# Reading a Nanobody Interface on Acyl-Homoserine-Lactone Synthase, Substitution by Substitution

Target, acyl-homoserine-lactone synthase from Alphaproteobacteria: MISKENAHLHWDALASMHQLRRKVFRERLGWDVSVVNGLELDQFDLPDAHYLVHYAPDGKVNACTRLLPTTGPYLLADVFSGLVEGTPPRAPDVWESTRFCADQESAPANIAAVLMAGMLEFGLFSGFRAYVSVSDIRMEPIMRRAGWNPKRLGGTIETGTDTAAAEWLEVSLAFLARVRDRAGVPGPVIANLDELPSERVAA

Starting nanobody, with both chains numbered sequentially: QVQLVESGGGLVQAGGSLRLSCAASGFTRYFNSMAWYRQAPGKEREWVAAIALRDGETKYADSVKGRFTISRDNAKNTVYLQMNSLKPEDTAVYYCYVFRRSDYWGQGTQVTVSA

Co-folded model of the target and the binder:
């Protein structure tokens, strides 16, 4: 996990993650995203953003997701509010996952489940009840196969060749147990929770 | 630090009941869930039940649904597992579990169900 509090310890990992995002979203998927000096960034790479990253054996980032508080600007509420029946969530215990991606060449076969286990670990550590995500609907069977249970918050929209929906992803020990079992991981996947400030419970 | 202590295990005949307790200390107000696992001899540890301490939502493994009930007493920082209609295959060491920065396990309490 990387946040503003420990970014000075993980500068190379942040740069590698933004290069991975360029490779996946600009080059592979053809999204209309901003790239500056080989790095993909957008308006939601805010000071309070947290980054879950996975390292290849060479130390480069080969998978990631961005986690945003829903108490500030976030993608679903600010860009895709039409995907929600009613009002998009705004609560200190609900965060948004965006930029969920992996390098197809170097990431292990179970990488989606490993990242989801990490999201569940961070959510339990932080006292979250759920994540929200704007995802292509093709992610729904992937999340279910990994052991999570996405629930749509409304309808869908067509975005070029993709169909987007807003997903609700419950945080629980039951889902952590299921996702770990299906990923084949026996224990914690986040190595550095001790680098973050005291649990949100204590802060 | 988080400390978990299980109690209430014992020997019981098939069809009988037991109530397990897990007393937790070192909680903060954002400690949001607790679970029970069990491990039978020669088998992997398996998840049994979970409760979200914030809202009391419960989840169960299919093998125990309708027979086991997880509950909480927030005043005592204690979680219970009520085990009814016990079967010999429920024989195991039962562990209390939480996730904070890492996995935290209790010492376990033995449950033995005789035929």
């Amino acid at each position: 996990m990387i946040s503003k509090e420990n970014a000075h310890l993980h500068w190379d990992a942040l740069a590698s993650m933004h290069q991975l995002r360029r490779k996946v979203f600009r080059e592979r998927l053809g999204w209309d995203v901003s790239v500056v000096n080989g790095l993909e960034l957008d308006q939601f790479d805010l000071p309070d953003a947290h980054y879950l990253v996975h390292y290849a054996p060479d130390g480069k980032v080969n998978a990631c997701t961005r986690l945003l508080p829903t108490t500030g600007p976030y993608l679903l509420a600010d860009v895709f509010s039409g995907l929600v029946e009613g009002t998009p969530p705004r609560a200190p215990d609900v965060w948004e996952s965006t930029r969920f991606c992996a390098d197809q060449e170097s990431a292990p076969a179970n990488i989606a489940a490993v990242l989801m286990a990490g999201m569940l670990e961070f959510g339990l550590f932080s006292g979250f009840r759920a994540y929200v995500s704007v995802s292509d609907i093709r992610m729904e069977p992937i999340m279910r196969r990994a052991g999570w249970n996405p629930k749509r918050l409304g309808g869908t929209i067509e975005t070029g060749t993709d169909t987007a929906a807003a997903e609700w992803l419950e945080v629980s020990l039951a889902f952590l147990a299921r996702v770990r079992d299906r990923a084949g991981v026996p224990g914690p996947v986040i190595a550095n929770l001790d680098e973050l400030p005291s649990e949100r419970v204590a802060a | 630090q988080v400390q978990l202590v299980e109690s209430g295990g014992g020997l019981v005949q098939a069809g009988g009941s037991l109530r397990l307790s897990c007393a937790a200390s070192g909680f903060t107000r954002y400690f949001n869930s607790m679970a029970w696992y069990r491990q039978a001899p020669g088998k992997e540890r398996e998840w049994v039940a979970a409760i979200a301490l914030r809202d009391g939502e419960t989840k169960y493994a299919d093998s125990v649904k309708g027979r086991f009930t997880i509950s909480r007493d927030n005043a005592k920082n204690t979680v219970y597992l009520q085990m009814n209609s016990l079967k010999p295959e429920d024989t195991a060491v039962y562990y209390c579990y939480v996730f904070r920065r890492s996995d935290y396990w209790g010492q376990g309490t033995q449950v033995t169900v005789s035929a």

Every structure and every outcome here is computed: a structure prediction model's scoring of the interface, not a laboratory assay, decides each label.

## Y30W + S33R + S102D + D103N

What happens when four positions change at once? In CDR1, Y30W enlarges an aromatic and S33R swaps a small polar residue for a long, positive one. In CDR3, S102D adds a negative charge and D103N removes one.

Prediction: the effect is strongly negative, and the model no longer places the binder reliably. In the working design, the binder's D103 forms a salt bridge with the target's R180 and packs against P188, while S33 packs on L173. Y30 and S102 have only marginal contacts, with R200 and P188. Neutral asparagine cannot keep the salt bridge, which may contribute, but four substitutions together leave the blame undivided. The starting design remains the working design.

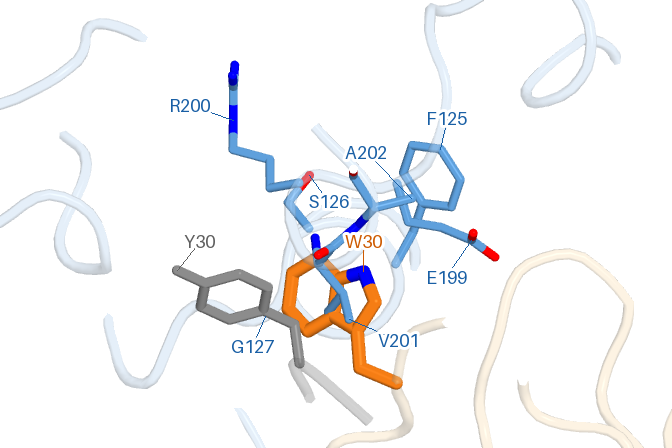
Y30W in close-up, laid onto the earlier design's pose, with the old side chain gray, the new one orange and target residues including G127, E199 and R200 blue. Throughout, dashed lines are the polar contacts of just the one model drawn; the text follows the consensus of the predictions, so the two can differ.

## Y97D

Now a single substitution in CDR3: can a small, negative aspartate stand in for a large aromatic tyrosine?

Prediction: there is a large loss, again without a dependable pose. Y97 packs on the target's L173 in the working design. Aspartate is charged and much smaller, so it probably offers that nonpolar leucine a poorer partner. Y97 stays.

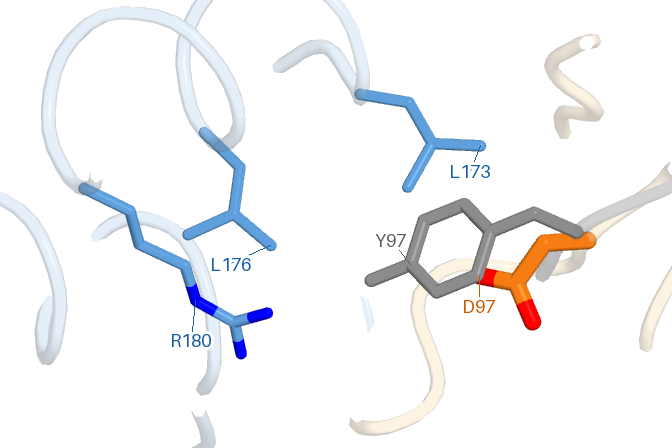
Y97D in close-up, laid onto the earlier design's pose, with target residues L173, L176 and R180.

## S33Y

Back to CDR1, where S33 is small. Would a bulky aromatic find more to hold?

Prediction: computed binding goes down sharply, and the placement becomes unreliable. S33 already packs on the target's L173. Tyrosine is far larger, and its bulk may be hard to fit here. The working design keeps serine.

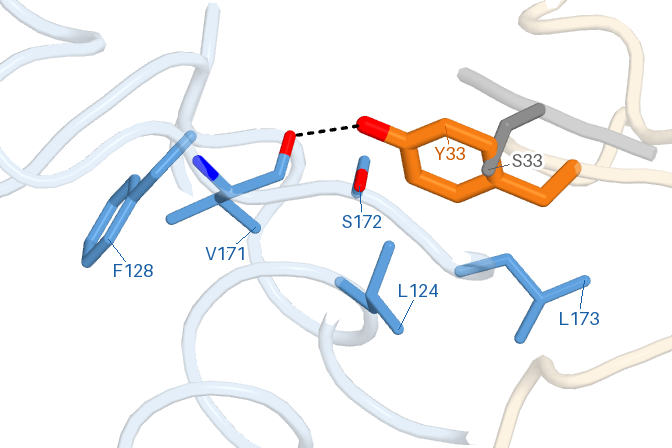
S33Y in close-up, with target residues L124, F128, V171, S172 and L173.

## S33L

If the aromatic is one test of position 33, what about leucine, which is smaller than tyrosine but wholly nonpolar?

Prediction: this too falls far behind, with no trustworthy pose. It might seem that leucine should suit the neighboring L173 of the target, yet the model disagrees. Losing serine's polarity is one possible reason. S33 remains.

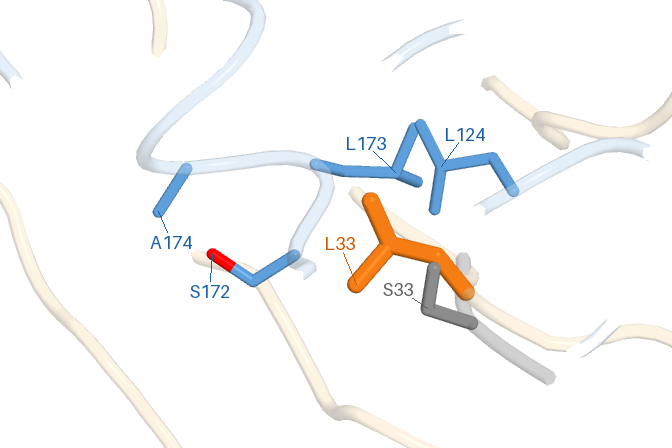
S33L in close-up, laid onto the earlier design's pose, with target residues L124, S172, L173 and A174.

## Y30D

Position 30 in CDR1 now changes alone. Does it matter if its aromatic ring gives way to a small negative charge?

Prediction: the effect is close to nil. Y30 makes only marginal contact with the target's R200, and D30 makes no steady contact at all. Nearby, the binder's R29 gains packing and a salt bridge with E199. Little seems to be at stake in the side chain at position 30 itself. With no gain, Y30D is not carried forward.

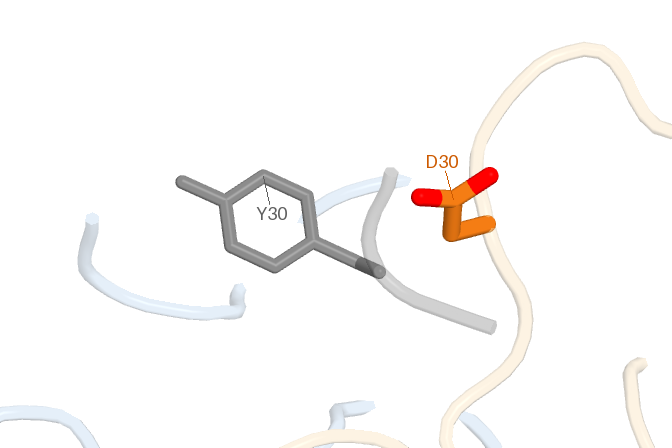
Y30D in close-up, the old binder laid onto the new pose, with no target residue close enough to be drawn.

## N32R

Still in CDR1, what does a long, positive arginine do in place of a short, neutral asparagine?

Prediction: computed binding goes up. N32 has only loose contact with the target's G123, L124, G127 and F128. R32 packs on G127, and its side chain hydrogen-bonds to the backbone of V201, while the binder's Y30 now packs on E199. Arginine's greater length and hydrogen-bonding capacity plausibly help. N32R joins the working design.

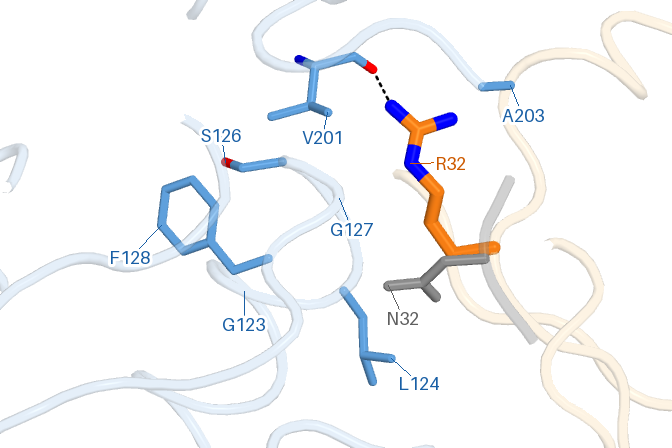
N32R in close-up, with target residues including L124, G127, F128 and V201.

## R32T + R54K + F99S + R101K

Starting from that R32 design, this round shortens R32 to threonine, swaps arginine for lysine at 54 in CDR2 and 101 in CDR3, and cuts F99 in CDR3 down to serine. How much of this can the interface absorb?

Prediction: a large loss, and the pose is no longer credible. F99 packs on the target's E121, L124 and L193. R101 packs on F125, L193 and D194, and hydrogen-bonds to the backbone of L193 and L196. R54, by contrast, sits near the like-charged R129. Small, polar serine cannot replace phenylalanine's aromatic bulk, a likely but unisolated factor. All four are dropped.

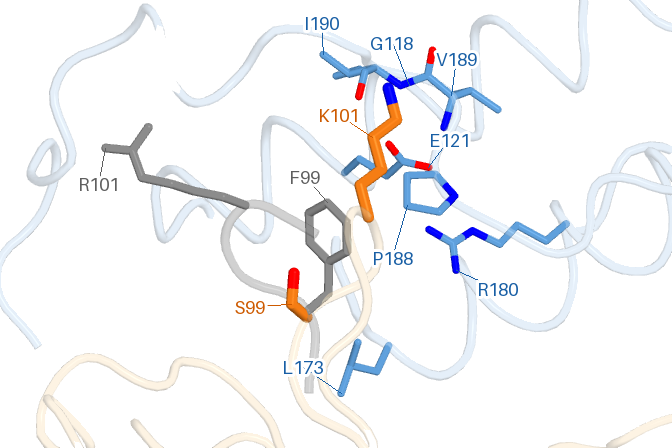
F99S and R101K in close-up, laid onto the earlier design's pose, with target residues including E121, L173, R180 and P188.

## R54L + Y97M + F99W + R101K

Suppose position 99 stays aromatic but grows to tryptophan, while R54 becomes leucine, Y97 methionine and R101 lysine. Does keeping the ring help?

Prediction: the combination comes out far behind, with no settled placement. Y97 now packs on the target's L173 and hydrogen-bonds to R180, an interaction that methionine's side chain is poorly equipped to replace. That may matter, but F99 and R101 carry contacts too, and nothing here separates the four. The working design is unchanged.

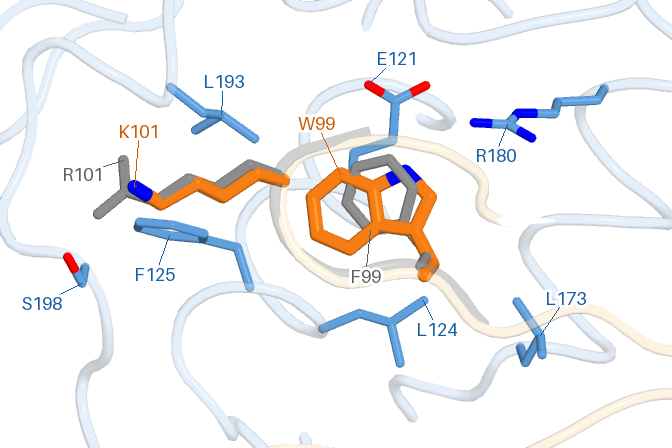
F99W and R101K in close-up, with target residues including E121, L124, F125 and L193.

## Y30W + E57D + F99S + R100N

What if one substitution enlarges a ring (Y30W), one shortens an acid in CDR2 (E57D), and two trim CDR3 (F99S and R100N)?

Prediction: the effect is strongly negative, and the binder loses its confident position. Y30 packs on the target's S198 and E199, and R100 packs on F125 and hydrogen-bonds to the backbone of S198. E57 lies near E170, a like charge that aspartate would not remove. The loss of F99's bulk is again a reasonable suspect, not a proven one. None of the four is kept.

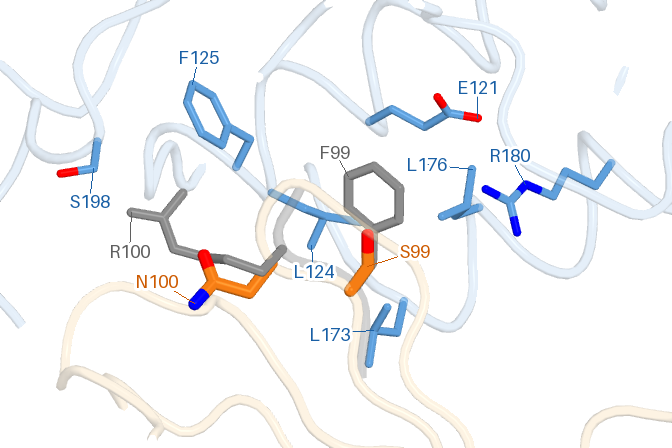
F99S and R100N in close-up, laid onto the earlier design's pose, with target residues including E121, L124, F125 and S198.

## R29N + K59G + Y97H + D103P

This round takes charge away from R29 in CDR1, K59 in CDR2 and D103 in CDR3, and turns Y97 into histidine. Can the interface do without those charges?

Prediction: a large loss, with no reliable pose. K59 forms a salt bridge with the target's E170, and D103 forms one with R180. Glycine and proline can make neither, which probably hurts, though the share of each substitution is unknown. R29 has only slight contact with E199. The working design holds.

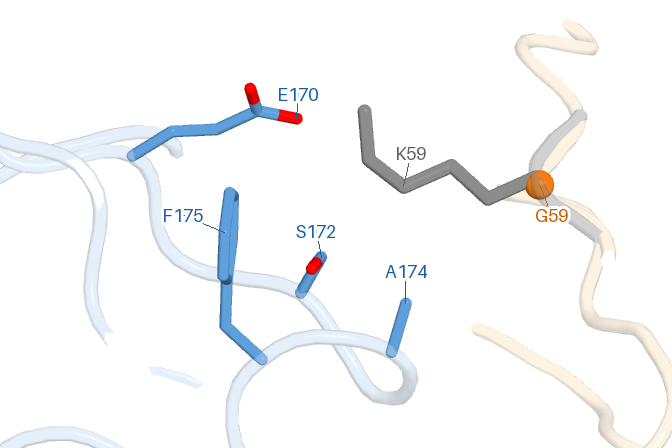
K59G in close-up, laid onto the earlier design's pose, with target residues E170, S172, A174 and F175.

## R54I + R100K + R101S + D103Q

Here R54 in CDR2 turns nonpolar, and in CDR3 R100 becomes lysine, R101 serine and D103 glutamine. Is similar size or polarity enough?

Prediction: computed binding drops steeply, and the pose dissolves. R101 packs on the target's F125, L193 and D194, and serine is too short to offer the same reach. Glutamine, being neutral, cannot keep D103's salt bridge with R180. Either could contribute, and the round cannot rank them. All four are set aside.

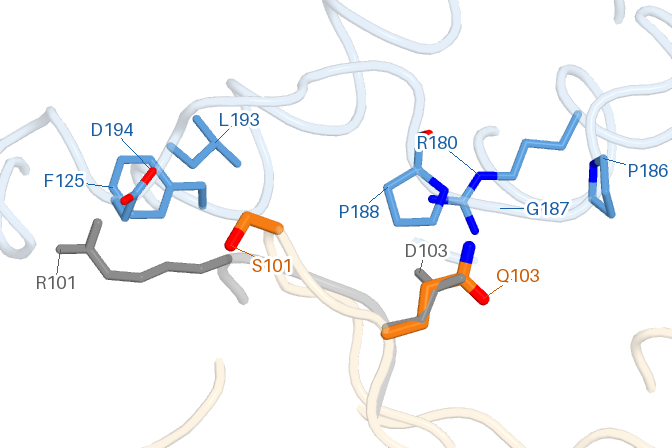
R101S and D103Q in close-up, laid onto the earlier design's pose, with target residues including F125, R180, P188 and L193.

## F99Y

At position 99 in CDR3, what does a single added hydroxyl do, with the aromatic ring kept?

Prediction: a large loss, and the model gives no firm placement. F99 packs on the target's E121, L124 and L193. So small a chemical change should not obviously cost so much, and the contacts do not explain it. Phenylalanine stays for now.

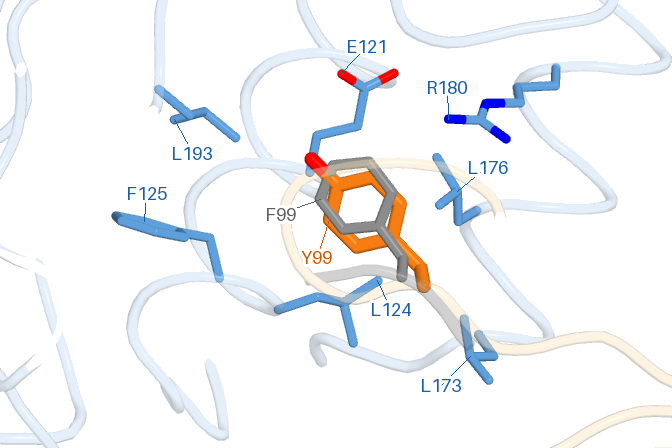
F99Y in close-up, with target residues including E121, L124, F125 and L193.

## S33E

Position 33 returns, now beside R32. What does a negative, medium-sized glutamate do there?

Prediction: the effect is positive. S33 packs on the target's L173. E33 packs on both S172 and L173, and its side chain hydrogen-bonds to the backbone of L173. Glutamate is less bulky than tyrosine and, unlike leucine, can hydrogen-bond, which may be why it succeeds. S33E joins N32R in the working design.

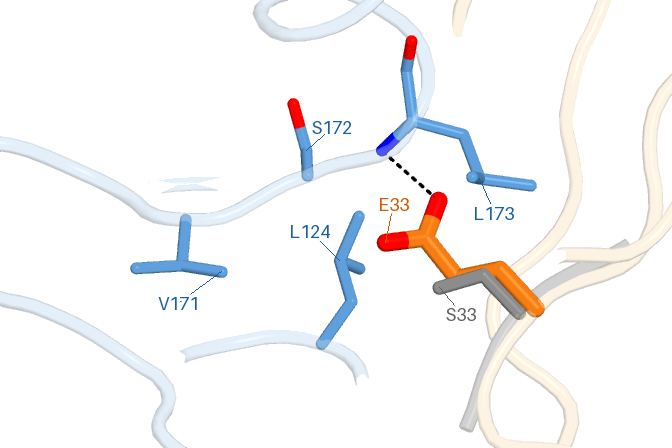
S33E in close-up, with target residues L124, V171, S172 and L173.

## R32L

Does R32 in CDR1 earn its place through mere size, or would nonpolar leucine do as well?

Prediction: the substitution comes out far behind. R32 packs on the target's G127, while L32 has no steady contact. R29 loses its salt bridge with E199 and Y30 its hydrogen bond there. R54 gains a hydrogen bond to the backbone of G127, and R100 a salt bridge with E199, but these apparently do not compensate. Leucine's lack of charge and shorter reach fit the loss. R32 is retained.

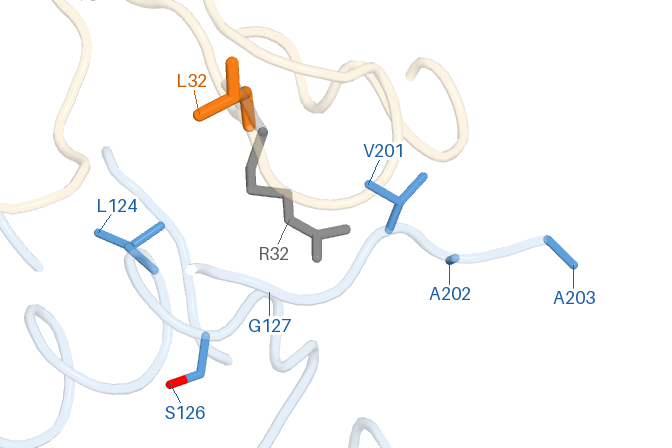
R32L in close-up, with target residues including L124, S126, G127 and V201.

## Y30R + F31I + A52N + F99Y

Four substitutions again: Y30R and F31I in CDR1, A52N in CDR2, and F99Y in CDR3, this time beside E33. Does tyrosine at 99 behave as it did alone?

Prediction: this combination comes out ahead. Y99 packs on the target's E121, L124 and F125, where F99 touched E121, L124 and L193. Y30 gives up its contacts with E199, and R30, I31 and N52 touch nothing steadily. A35 now packs on L173, while R101 no longer packs on L193. The contacts do not single out a cause, and tyrosine's acceptance may depend on its new surroundings. All four are carried forward.

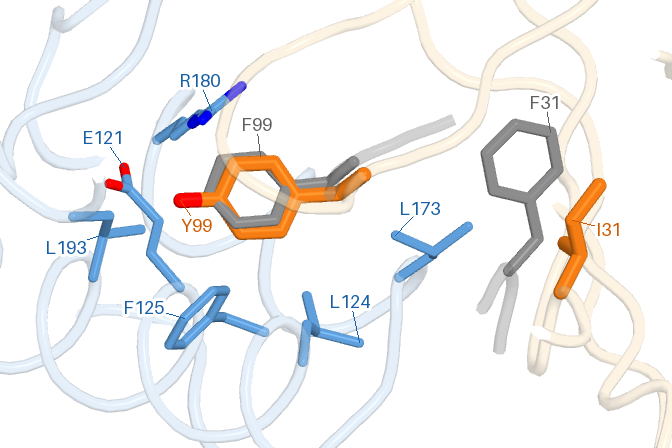
F31I and F99Y in close-up, with target residues including E121, L124, F125 and L193.

## R100L

Is the positive charge at position 100 in CDR3 needed, or can leucine replace it?

Prediction: computed binding is essentially unchanged. R100 only grazes the target's F125 and L193, and L100 only F125. Around it, R29 exchanges its salt bridge with E199 for a hydrogen bond to the backbone of S198, while Y99 gains a hydrogen bond to E121 and packing on L193. These shifts seem to balance. The working design keeps R100.

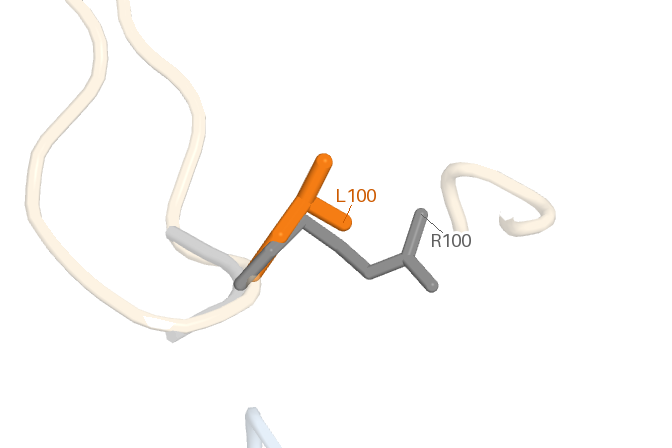
R100L in close-up, with no target residue close enough to be drawn.

## Y99L

Does position 99 in CDR3 need a ring, or only something nonpolar?

Prediction: a plain loss, though not a collapse. Y99 packs on the target's E121, L124 and F125, and L99 keeps only the first two. Leucine has no aromatic ring to set against F125, a likely part of the cost. Y99 stays.

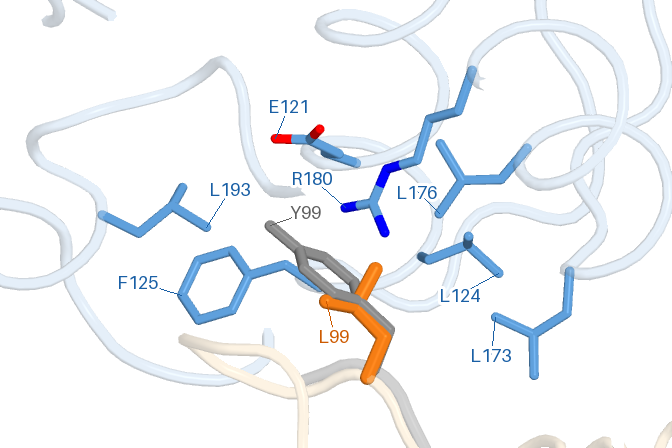
Y99L in close-up, with target residues including E121, L124, F125 and L193.

## The best design overall

The design carrying Y30R, F31I, N32R, S33E, A52N and F99Y finishes far ahead of the starting nanobody in the prediction: QVQLVESGGGLVQAGGSLRLSCAASGFTRRIREMAWYRQAPGKEREWVAAINLRDGETKYADSVKGRFTISRDNAKNTVYLQMNSLKPEDTAVYYCYVYRRSDYWGQGTQVTVSA

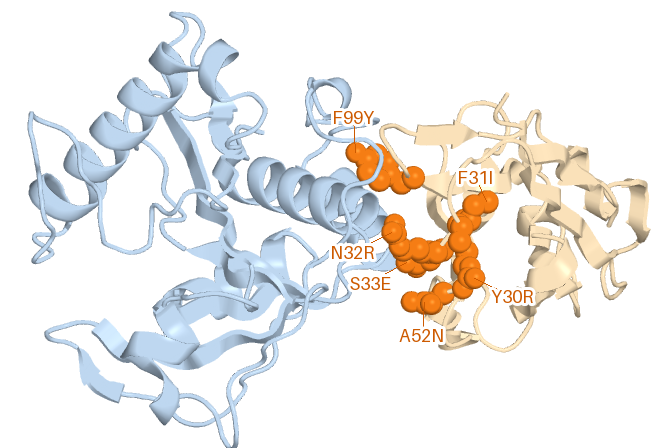
The whole complex, with the target pale blue, the binder pale orange and the side chains that differ from the start shown as orange spheres.

## What this target wants from a binder

In CDR1, the predictions favor a long, positive side chain at 32, near the target's G127, and a glutamate at 33, against S172 and L173. Leucine does badly at both, and tyrosine does badly at 33. Position 30 looks tolerant: aspartate costs nothing, and arginine is accepted within a winning group.

In CDR3, position 99 favors an aromatic facing E121, L124 and F125. Leucine there is worse, and serine appears only in losing groups. Yet a ring is no guarantee: tyrosine fails alone in one setting and succeeds with partners in another, so context matters. Position 97 favors tyrosine against L173, and aspartate should be avoided. At 100, arginine and leucine come out alike.

Charge pairing is the other theme. K59 with the target's E170, and D103 with R180, persist in the best design, and every round that removes either charge is predicted to lose. R101, which reaches F125 and the backbone of L193, shows the same pattern even with lysine. Those losses all come from grouped substitutions, so keeping these three residues is the cautious reading, not an isolated result.